# Shaping a minibinder against a cytochrome c domain

The starting design was an 82-residue minibinder built from helices and connecting loops, and it had no reliably defined position on its target, a cytochrome c domain-containing protein from Hyphomicrobiales. Every structure and binding effect described here was computed, not measured.

Target sequence: MFRPRGAGLLALALATLAGGPAMAEPRATTVENCAACHGVDGIARDTEVPHLAGQNERYLFNQMMAFRSGKRVHKEMRYMARNMSVEEIAALAAYYAALPPR

Starting binder sequence: SEEEELAEILEFIDSADDDELDAVLSYLSEDSSYLKRFVSRLSASGKRKVREFVKFMPVEPNYPGYNAEEEKKRLEAIVFSQ

Here is the predicted structure of the unmutated complex.
């Protein structure tokens, strides 16, 4: 199933799809912050930093939520995740899951 | 806090698509008591949306640490009992 970005922004006039407006996309500045460690393509260049590209979407979401809540302990990832909304975390999970894996 | 997170998730559900619902429910189901609290606070429409998703969620694919059929059965037991 292809998930076009932005299509739902124009759907208000059509109102034929249940499930609401366009899928959320992460903000460019948020992706840049992730890219500093995880790579612009989701392929990390540091052996201590995991690749994100092509990872399972529900796994990425779970881990980001766990970092934010502190259920998964990691100082730097919690710092990064603490101020993200559930919507933004969901958008990031979808974004990286859609990237080509290494 | 957990209460703030739950309120945020409850609000998010209204606009969530199937992929987002899958991710959220997978997260909540790691702690069945948390999942039960979530379901108990859903609106009538939210319950219908979540129940419909769970009823028709696929039983594949599986991978190490994840069994889709077992997850569906666990979700059904909680989501339809609340």
């Amino acid at each position: 199933m292809f998930r076009p970005r932005g299509a739902g922004l124009l759907a208000l006039a059509l109102a034929t799809l249940a499930g609401g407006p366009a899928m959320a996309e992460p903000r460019a500045t948020t992706v840049e912050n992730c890219a500093a460690c995880h790579g612009v393509d989701g392929i990390a260049r540091d052996t201590e930093v995991p690749h994100l590209a092509g990872q399972n979407e529900r796994y990425l979401f779970n881990q980001m939520m766990a970092f934010r809540s502190g259920k998964r302990v990691h100082k730097e990832m919690r710092y990064m995740a603490r101020n993200m909304s559930v919507e933004e975390i969901a958008a990031l999970a979808a974004y990286y899951a859609a990237l080509p894996p290494r | 806090s957990e209460e703030e997170e739950l309120a945020e998730i409850l609000e998010f559900i209204d606009s969530a698509d199937d992929d987002e619902l899958d991710a959220v429910l997978s997260y909540l189901s790691e702690d069945s008591s948390y999942l039960k609290r979530f379901v108990s606070r859903l609106s009538a429409s939210g319950k219908r949306k979540v129940r419909e998703f769970v009823k028709f969620m696929p039983v594949e694919p599986n991978y190490p640490g994840y069994n889709a059929e077992e997850e569906k059965k666990r979700l059904e037991a909680i989501v339809f009992s609340q």

Each candidate was made by mutating the running best, initially the starting design. Residues belong to the binder unless identified as the target's.

## The first and second helices

Following Glu5→Lys and Glu20→Gly, the first candidate was predicted to bind more weakly. One mutation reversed a charge in helix 1, and the other put glycine, a poor helix former, into helix 2. Neither design could be placed reliably, so contacts offered no explanation.

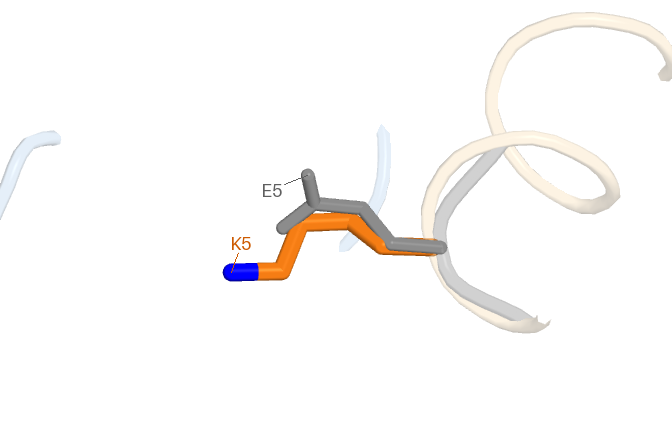
Glu5→Lys, with the old binder laid onto the new pose, the old side chain gray and the new one orange; target residues, blue in close-ups, are too distant to appear here. Throughout, dashed lines are the polar contacts of just the one model drawn; the text goes by what most predictions agree on, which may be fewer bonds.

The binder with Glu8→Asp and Val24→Leu was expected to bind less avidly than the running best. An acidic side chain became shorter in helix 1 and a hydrophobic one grew in helix 2. Placement remained uncertain, and the pair was dropped.

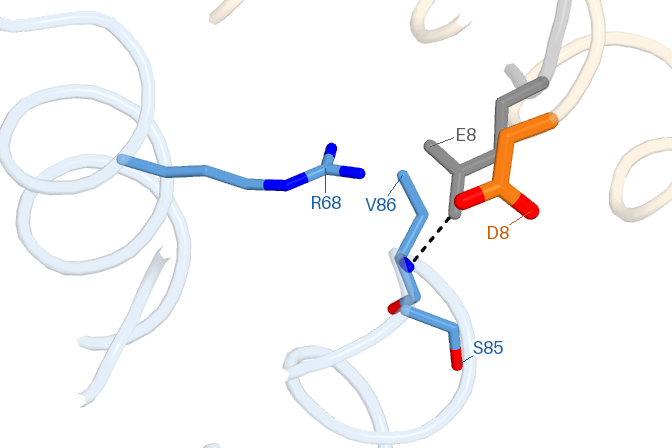
Glu8→Asp beside target Arg68, Ser85 and Val86.

The computed verdict on Phe12→Gln and Tyr66→Phe was reduced binding. Helix 1 lost an aromatic ring, and the loop between helices 4 and 5 lost a hydroxyl. With no dependable interface to inspect, the cause stayed open.

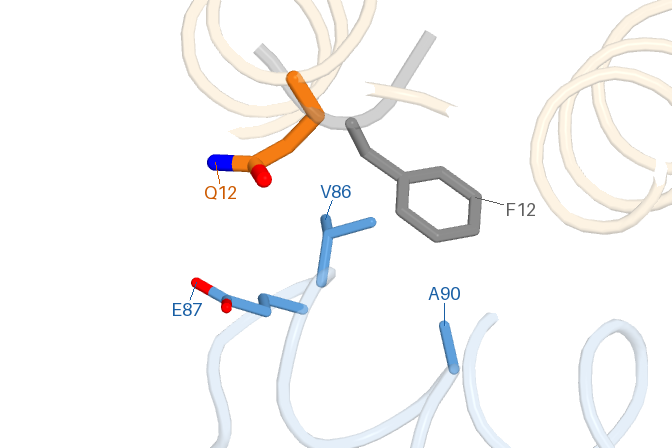
Phe12→Gln beside target Val86, Glu87 and Ala90.

Adding Ala23→Gln and Tyr66→Phe made predicted binding weaker. The same loop mutation now accompanied a longer, polar side chain in helix 2, again without a settled position on the target. Tyr66→Phe was never tried alone, so its recurrence did not establish blame, and the starting design stayed the running best.

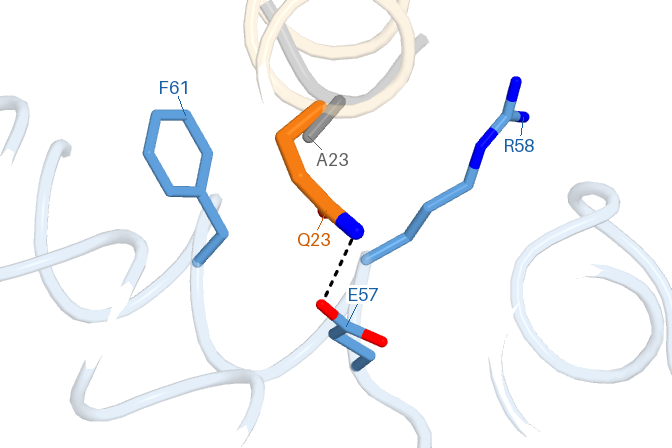
Ala23→Gln near target Glu57, Arg58 and Phe61, with the old binder laid onto the new pose.

Following Asp19→Ser and Ala23→Ser, the target was predicted to be bound better than by the running best. The binder now had a defined position, with helix 2 resting Ser23 against target Phe61 and bringing Ser19 just within reach of target Glu57. Removing a negative charge near that glutamate may have relieved repulsion, although the two mutations were not separated. Both serines were carried forward.

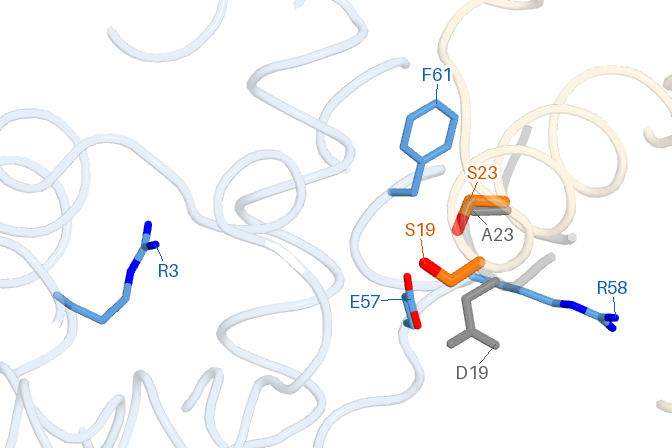
Asp19→Ser and Ala23→Ser with target Arg3, Glu57, Arg58 and Phe61.

Following Ser32→Glu and Pro61→Met, the binder was modelled as binding about as strongly as before. Neither position, in helix 3 and the loop respectively, made a lasting contact with the target before or after. That plausibly explained the indifference, and neither mutation was kept.

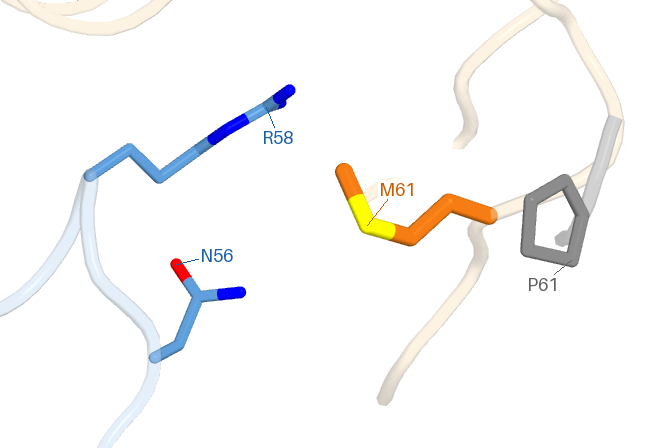
Pro61→Met near target Asn56 and Arg58.

The binder with Phe12→Gln and Val24→Ala was expected to bind far less avidly than the running best. Phe12 had lain against target Val86, Glu87 and Ala90, and Val24 against target Phe61. With one made polar and the other trimmed to a methyl group, the binder no longer had a reliable placement. Hydrophobic packing at one or both positions probably anchored it, and the originals stayed.

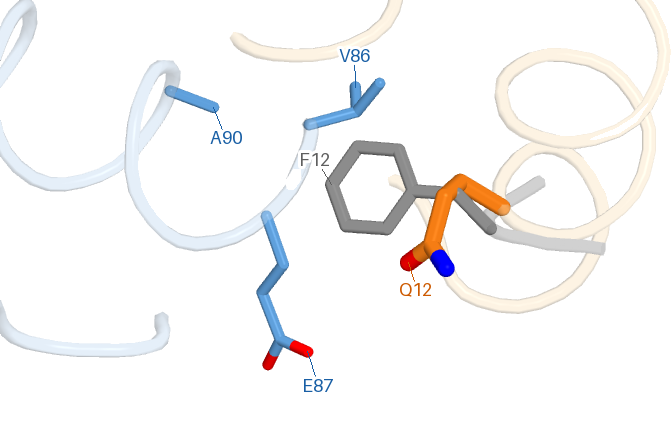
Phe12→Gln with target Val86, Glu87 and Ala90.

## The loop and the edges of the interface

The computed verdict on Glu30→His and Tyr66→Trp was essentially unchanged binding. In helix 2, Glu30 had hydrogen-bonded to target Asn62, which histidine only grazed, while either aromatic ring at position 66 lay against target Arg58. The lost hydrogen bond may have mattered little or been offset by the larger ring. The pair was not kept.

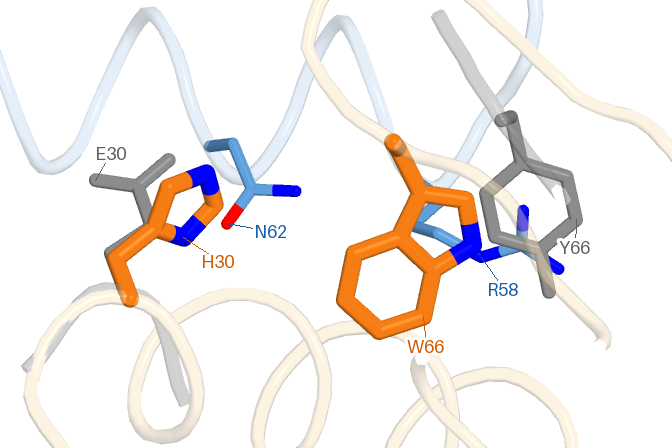
Glu30→His and Tyr66→Trp near target Arg58 and Asn62, with the old binder laid onto the new pose.

Adding Ser15→Thr and Glu60→Asp made predicted binding tighter. These conservative mutations added a methyl group in helix 1 and shortened an acid in the loop. Neither position held a steady target contact before or after, and Tyr66 lost its packing against target Arg58, so the contacts did not explain the gain. Both mutations were carried forward.

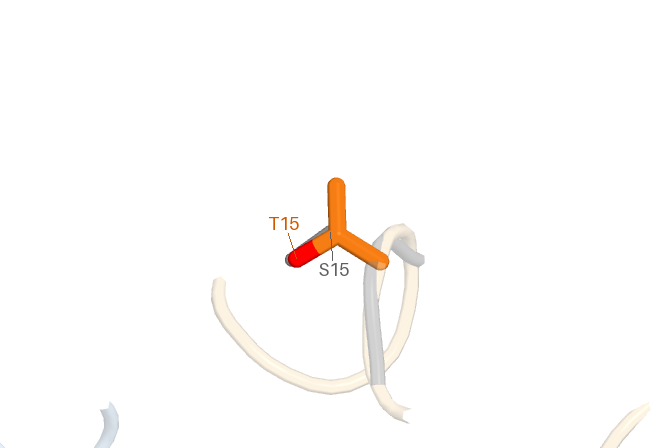
Ser15→Thr, with no target residue near enough to be drawn.

Following Ser40→Lys and Pro61→Gly, the target was predicted to be bound better than by the running best. Position 40 in helix 3 stayed out of the interface. Unlike the proline, Gly61 made backbone hydrogen bonds with target Asn56 and Arg58; Asp60 also gained a backbone hydrogen bond with that arginine, and Tyr63 settled against target Asn56 and Tyr59.

Proline restricts the backbone and lacks an amide hydrogen, so glycine may have let the loop fit this polar surface. Although Phe12 and Glu20 stopped packing against target Ala90, this candidate became the running best.

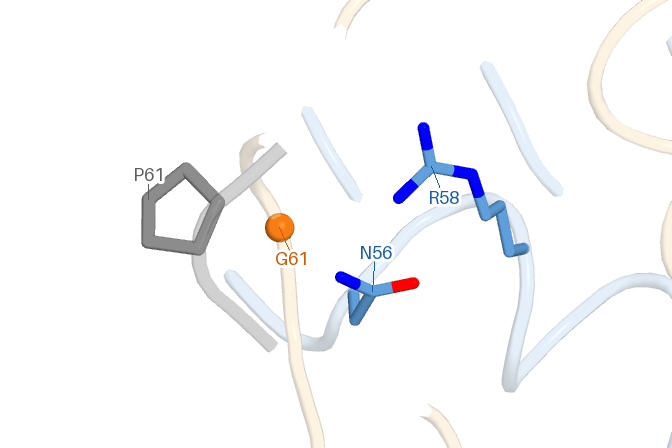
Pro61→Gly near target Asn56 and Arg58, with the old binder laid onto the new pose.

Following Asp22→Ser and Tyr63→Ile, the binder was predicted to bind about as strongly as before. In helix 2, Asp22's packing and salt bridge with target Arg58 gave way to a serine hydrogen bond. Isoleucine lost the tyrosine's contacts with target Asn56 and Tyr59, and the backbone bonds of Asp60 and Gly61 to the target disappeared. The contacts did not explain why this cost so little, and the running best stood.

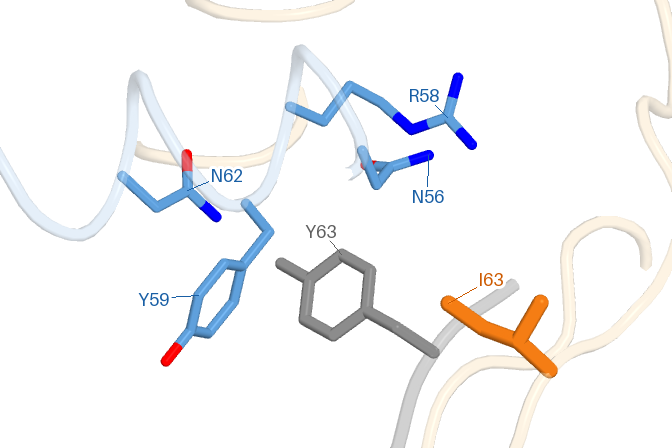
Tyr63→Ile with target Asn56, Arg58, Tyr59 and Asn62.

The binder with Glu20→Ala, Phe53→Arg and Glu71→Tyr was expected to bind more avidly than the running best. Glu20 had brushed target Ala24 and Ala90, whereas alanine brushed target Glu57 and Ala90. Position 53 in helix 4 remained uninvolved, and Tyr71 in helix 5 made a new, faint contact with target Arg58.

Phe12 regained its packing against target Ala90, while Asp60 and Gly61 lost their backbone bonds to the target. A small, uncharged helix former at position 20 may have eased the fit, but no candidate isolated it. All three mutations were kept.

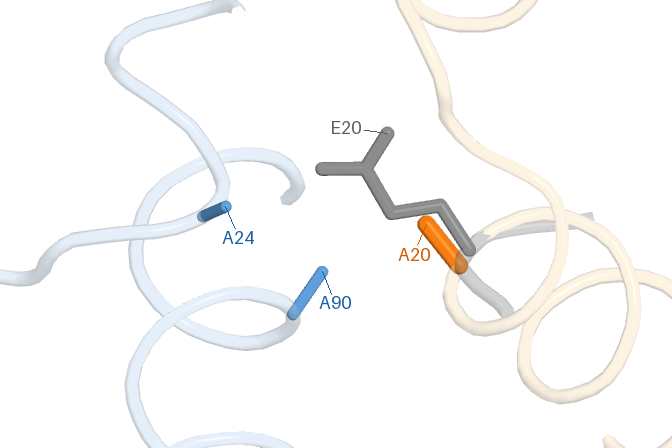
Glu20→Ala near target Ala24 and Ala90.

The computed verdict on Glu2→Asp and Thr15→Ser was roughly unchanged binding. Either acid at position 2 only skimmed target Lys71, and position 15 exchanged a glancing contact with target Met23 for one with target Ala22. Both helix 1 sites seemed peripheral, and neither mutation was retained.

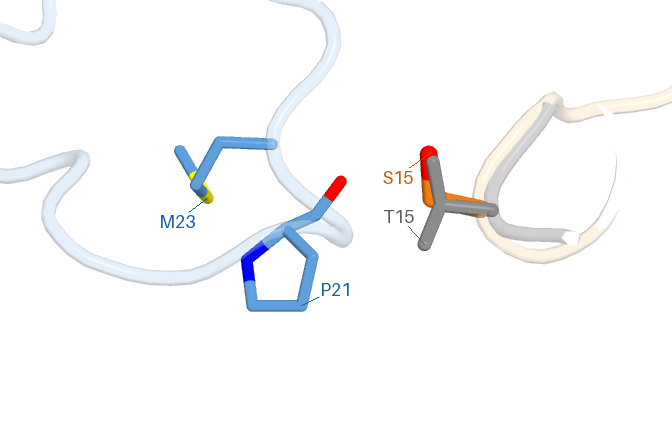
Thr15→Ser near target Pro21 and Met23.

Adding Ala16→Val and Ser19→Arg made predicted binding weaker. Position 16, between the first two helices, had no stable target contact in either form. Ser19 had by now formed a hydrogen bond to target Glu57, which arginine replaced with packing and a salt bridge. An exposed salt bridge need not repay the cost of ordering and desolvating a long side chain, though valine might equally have strained the turn. Both mutations were dropped.

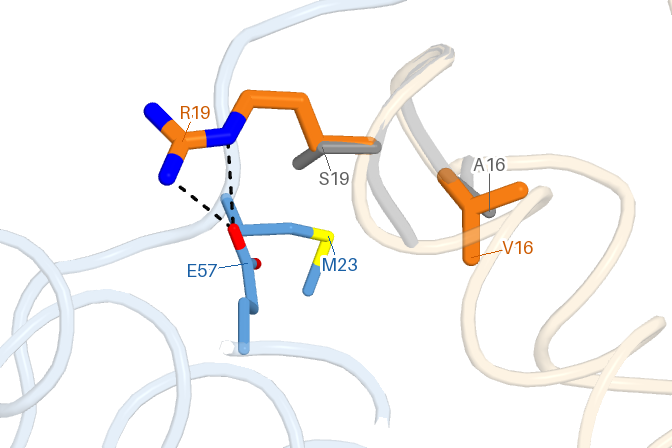
Ala16→Val and Ser19→Arg near target Met23 and Glu57, with the old binder laid onto the new pose.

## Around target Arg58 and Asn62

Following Ser33→Glu and Met57→Phe, the target was predicted to be bound better than by the running best. Position 33 in helix 3 stayed clear of the interface, but in the loop Phe57 lay against target Arg58, where methionine had made no lasting contact. Aromatic rings pair well with arginine's flat, positively charged end, which may have helped here.

Ser23 and Pro58 also closed against that arginine, although Asp22 lost its salt bridge to it, and Ser26 gained a backbone hydrogen bond with target Asn62. Both mutations were carried forward.

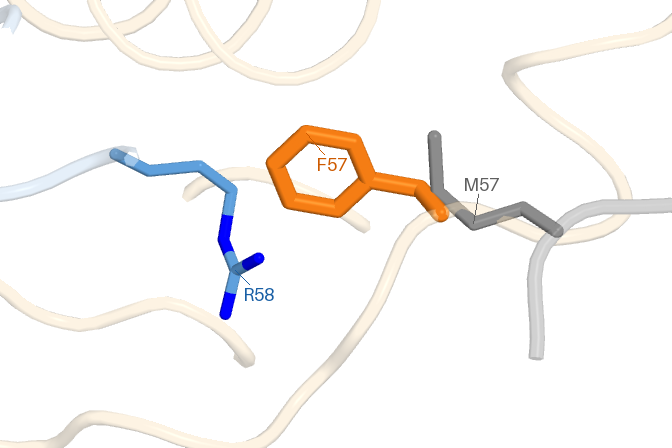
Met57→Phe beside target Arg58.

Following Ser26→Leu and Tyr66→Trp, the binder was predicted to bind more weakly. In helix 2, leucine kept the packing against target Arg58 but lost serine's hydrogen bonds with target Asn62. Tryptophan still covered target Arg58, Tyr59 and Asn62 but lost tyrosine's hydrogen bond to the arginine.

Asp22 and Phe57 also stopped packing against that arginine, and Tyr27 lost a backbone bond with target Asn62, though Tyr63 gained a hydrogen bond to the backbone of target Asn56. Since tryptophan had been tolerated earlier, in a different setting, leucine seemed the likelier cause. Neither was kept.

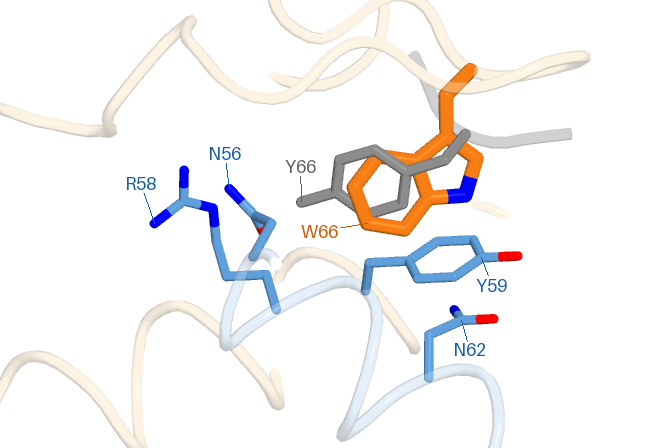
Tyr66→Trp with target Asn56, Arg58, Tyr59 and Asn62.

The binder with Ser23→Ala and Asp60→Glu, both reversions, was expected to bind less avidly than the running best. Alanine, like serine, sat against target Arg58 and Phe61. Asp60 had by this stage acquired a hydrogen bond to target Asn56 and a salt bridge and backbone bond with target Arg58; glutamate retained only the backbone bond.

Asp22's packing against target Arg58 and Ser26's backbone bond with target Asn62 also vanished. Glutamate's extra methylene may have misplaced the charge, although the missing serine hydroxyl could have contributed. The pair was dropped.

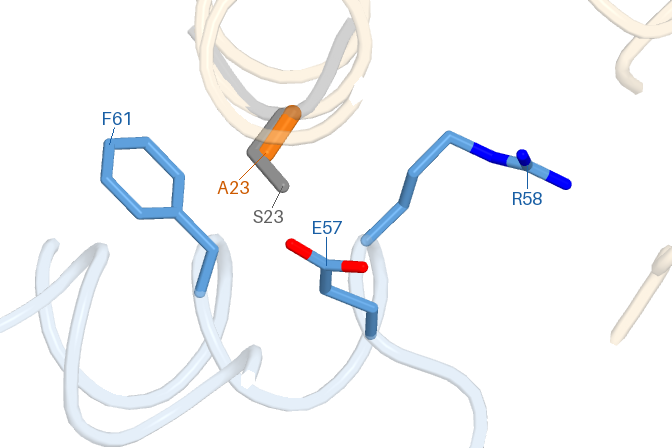
Ser23→Ala beside target Glu57, Arg58 and Phe61.

## Around target Val86 and Ala90

The computed verdict on Ile9→Trp and Ala20→Phe was greatly reduced binding. Ile9 in helix 1 had only grazed target Met65 and Val86, whereas tryptophan pressed against both and against target Phe61. Phe20 replaced alanine's light contacts with packing against target Val86 and Ala90.

Meanwhile, Glu5 lost its salt bridge with target Arg68, Phe12 its packing against target Ala90, and Ser23 its packing against target Arg58. The large rings may have wedged established contacts apart, and neither was kept.

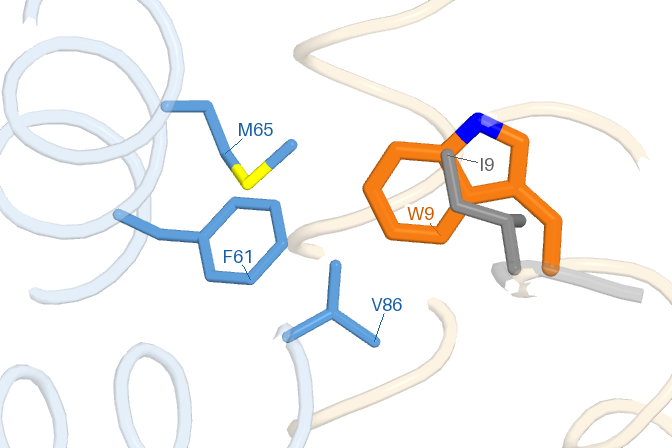
Ile9→Trp with target Phe61, Met65 and Val86.

Adding Glu8→Leu and Ala20→Tyr made predicted binding much weaker. Glu8 had formed a salt bridge with target Arg68, rested against target Val86 and hydrogen-bonded to its backbone; leucine, with no polar side-chain group, merely brushed those residues. Tyr20 reached further than alanine, covering target Val86, Glu87 and Ala90, while Phe12 lost its hold on that valine and alanine. A ring at position 20 probably competed with Phe12, though losing Glu8 could also have been costly. The pair was dropped.

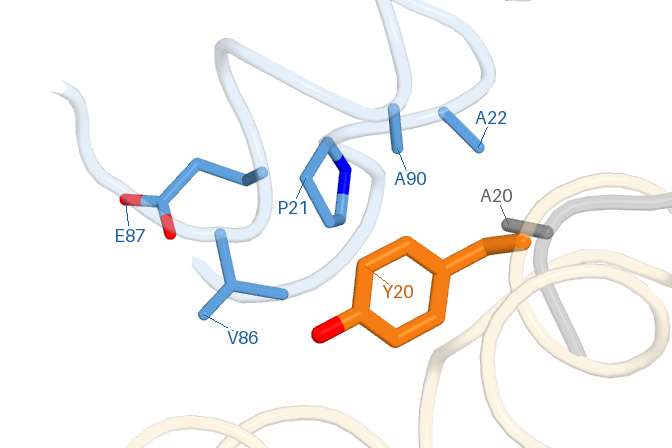
Ala20→Tyr near target Pro21, Ala22, Val86, Glu87 and Ala90, with the old binder laid onto the new pose.

## The whole interface

The overall best was the candidate that introduced Ser33→Glu and Met57→Phe. It also carried Ser15→Thr, Asp19→Ser, Glu20→Ala, Ala23→Ser, Ser40→Lys, Phe53→Arg, Glu60→Asp, Pro61→Gly and Glu71→Tyr. It was predicted to bind far better than the starting design, through a confidently modelled interface.

Final binder sequence: SEEEELAEILEFIDTADDSALDSVLSYLSEDSEYLKRFVKRLSASGKRKVRERVKFFPVDGNYPGYNAEEYKKRLEAIVFSQ

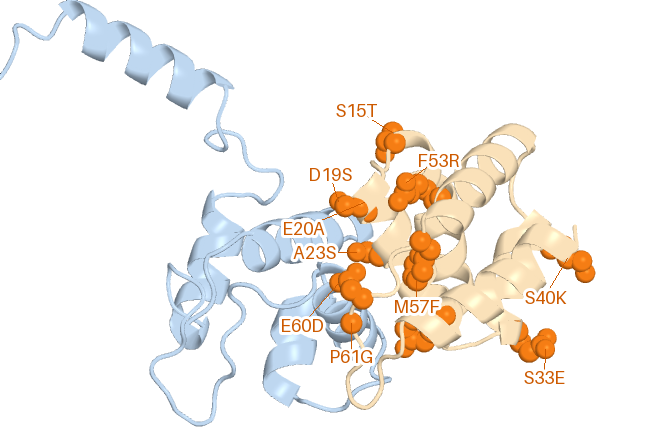
The final complex, with the target pale blue, the binder pale orange and the side chains that differ from the start as orange spheres.

The predictions favored a binder with hydrophobic packing bordered by acids. Phe12 covered target Val86, Glu87 and Ala90, while Ser23, Val24 and Tyr27 gathered around target Phe61. Glu5 and Glu8 paired with target Arg68, and Glu30 with target Lys71. Small polar side chains suited helix 2, where Ser19 hydrogen-bonded to target Glu57 and Ser26 to target Asn62. The favored loop had glycine at position 61, laid Tyr63 against target Asn56 and Tyr59, and surrounded target Arg58 with Phe57, Pro58, Tyr66 and the short acid Asp60.

Because mutations always came in groups, single-position lessons remained inferences. Within that limit, the predictions favored keeping the hydrophobic residues at positions 12 and 24 and the acid at 8, leaving the acid at 60 short, and avoiding bulkier side chains at 9, 19, 23, 26 and especially 20, where alanine fared best.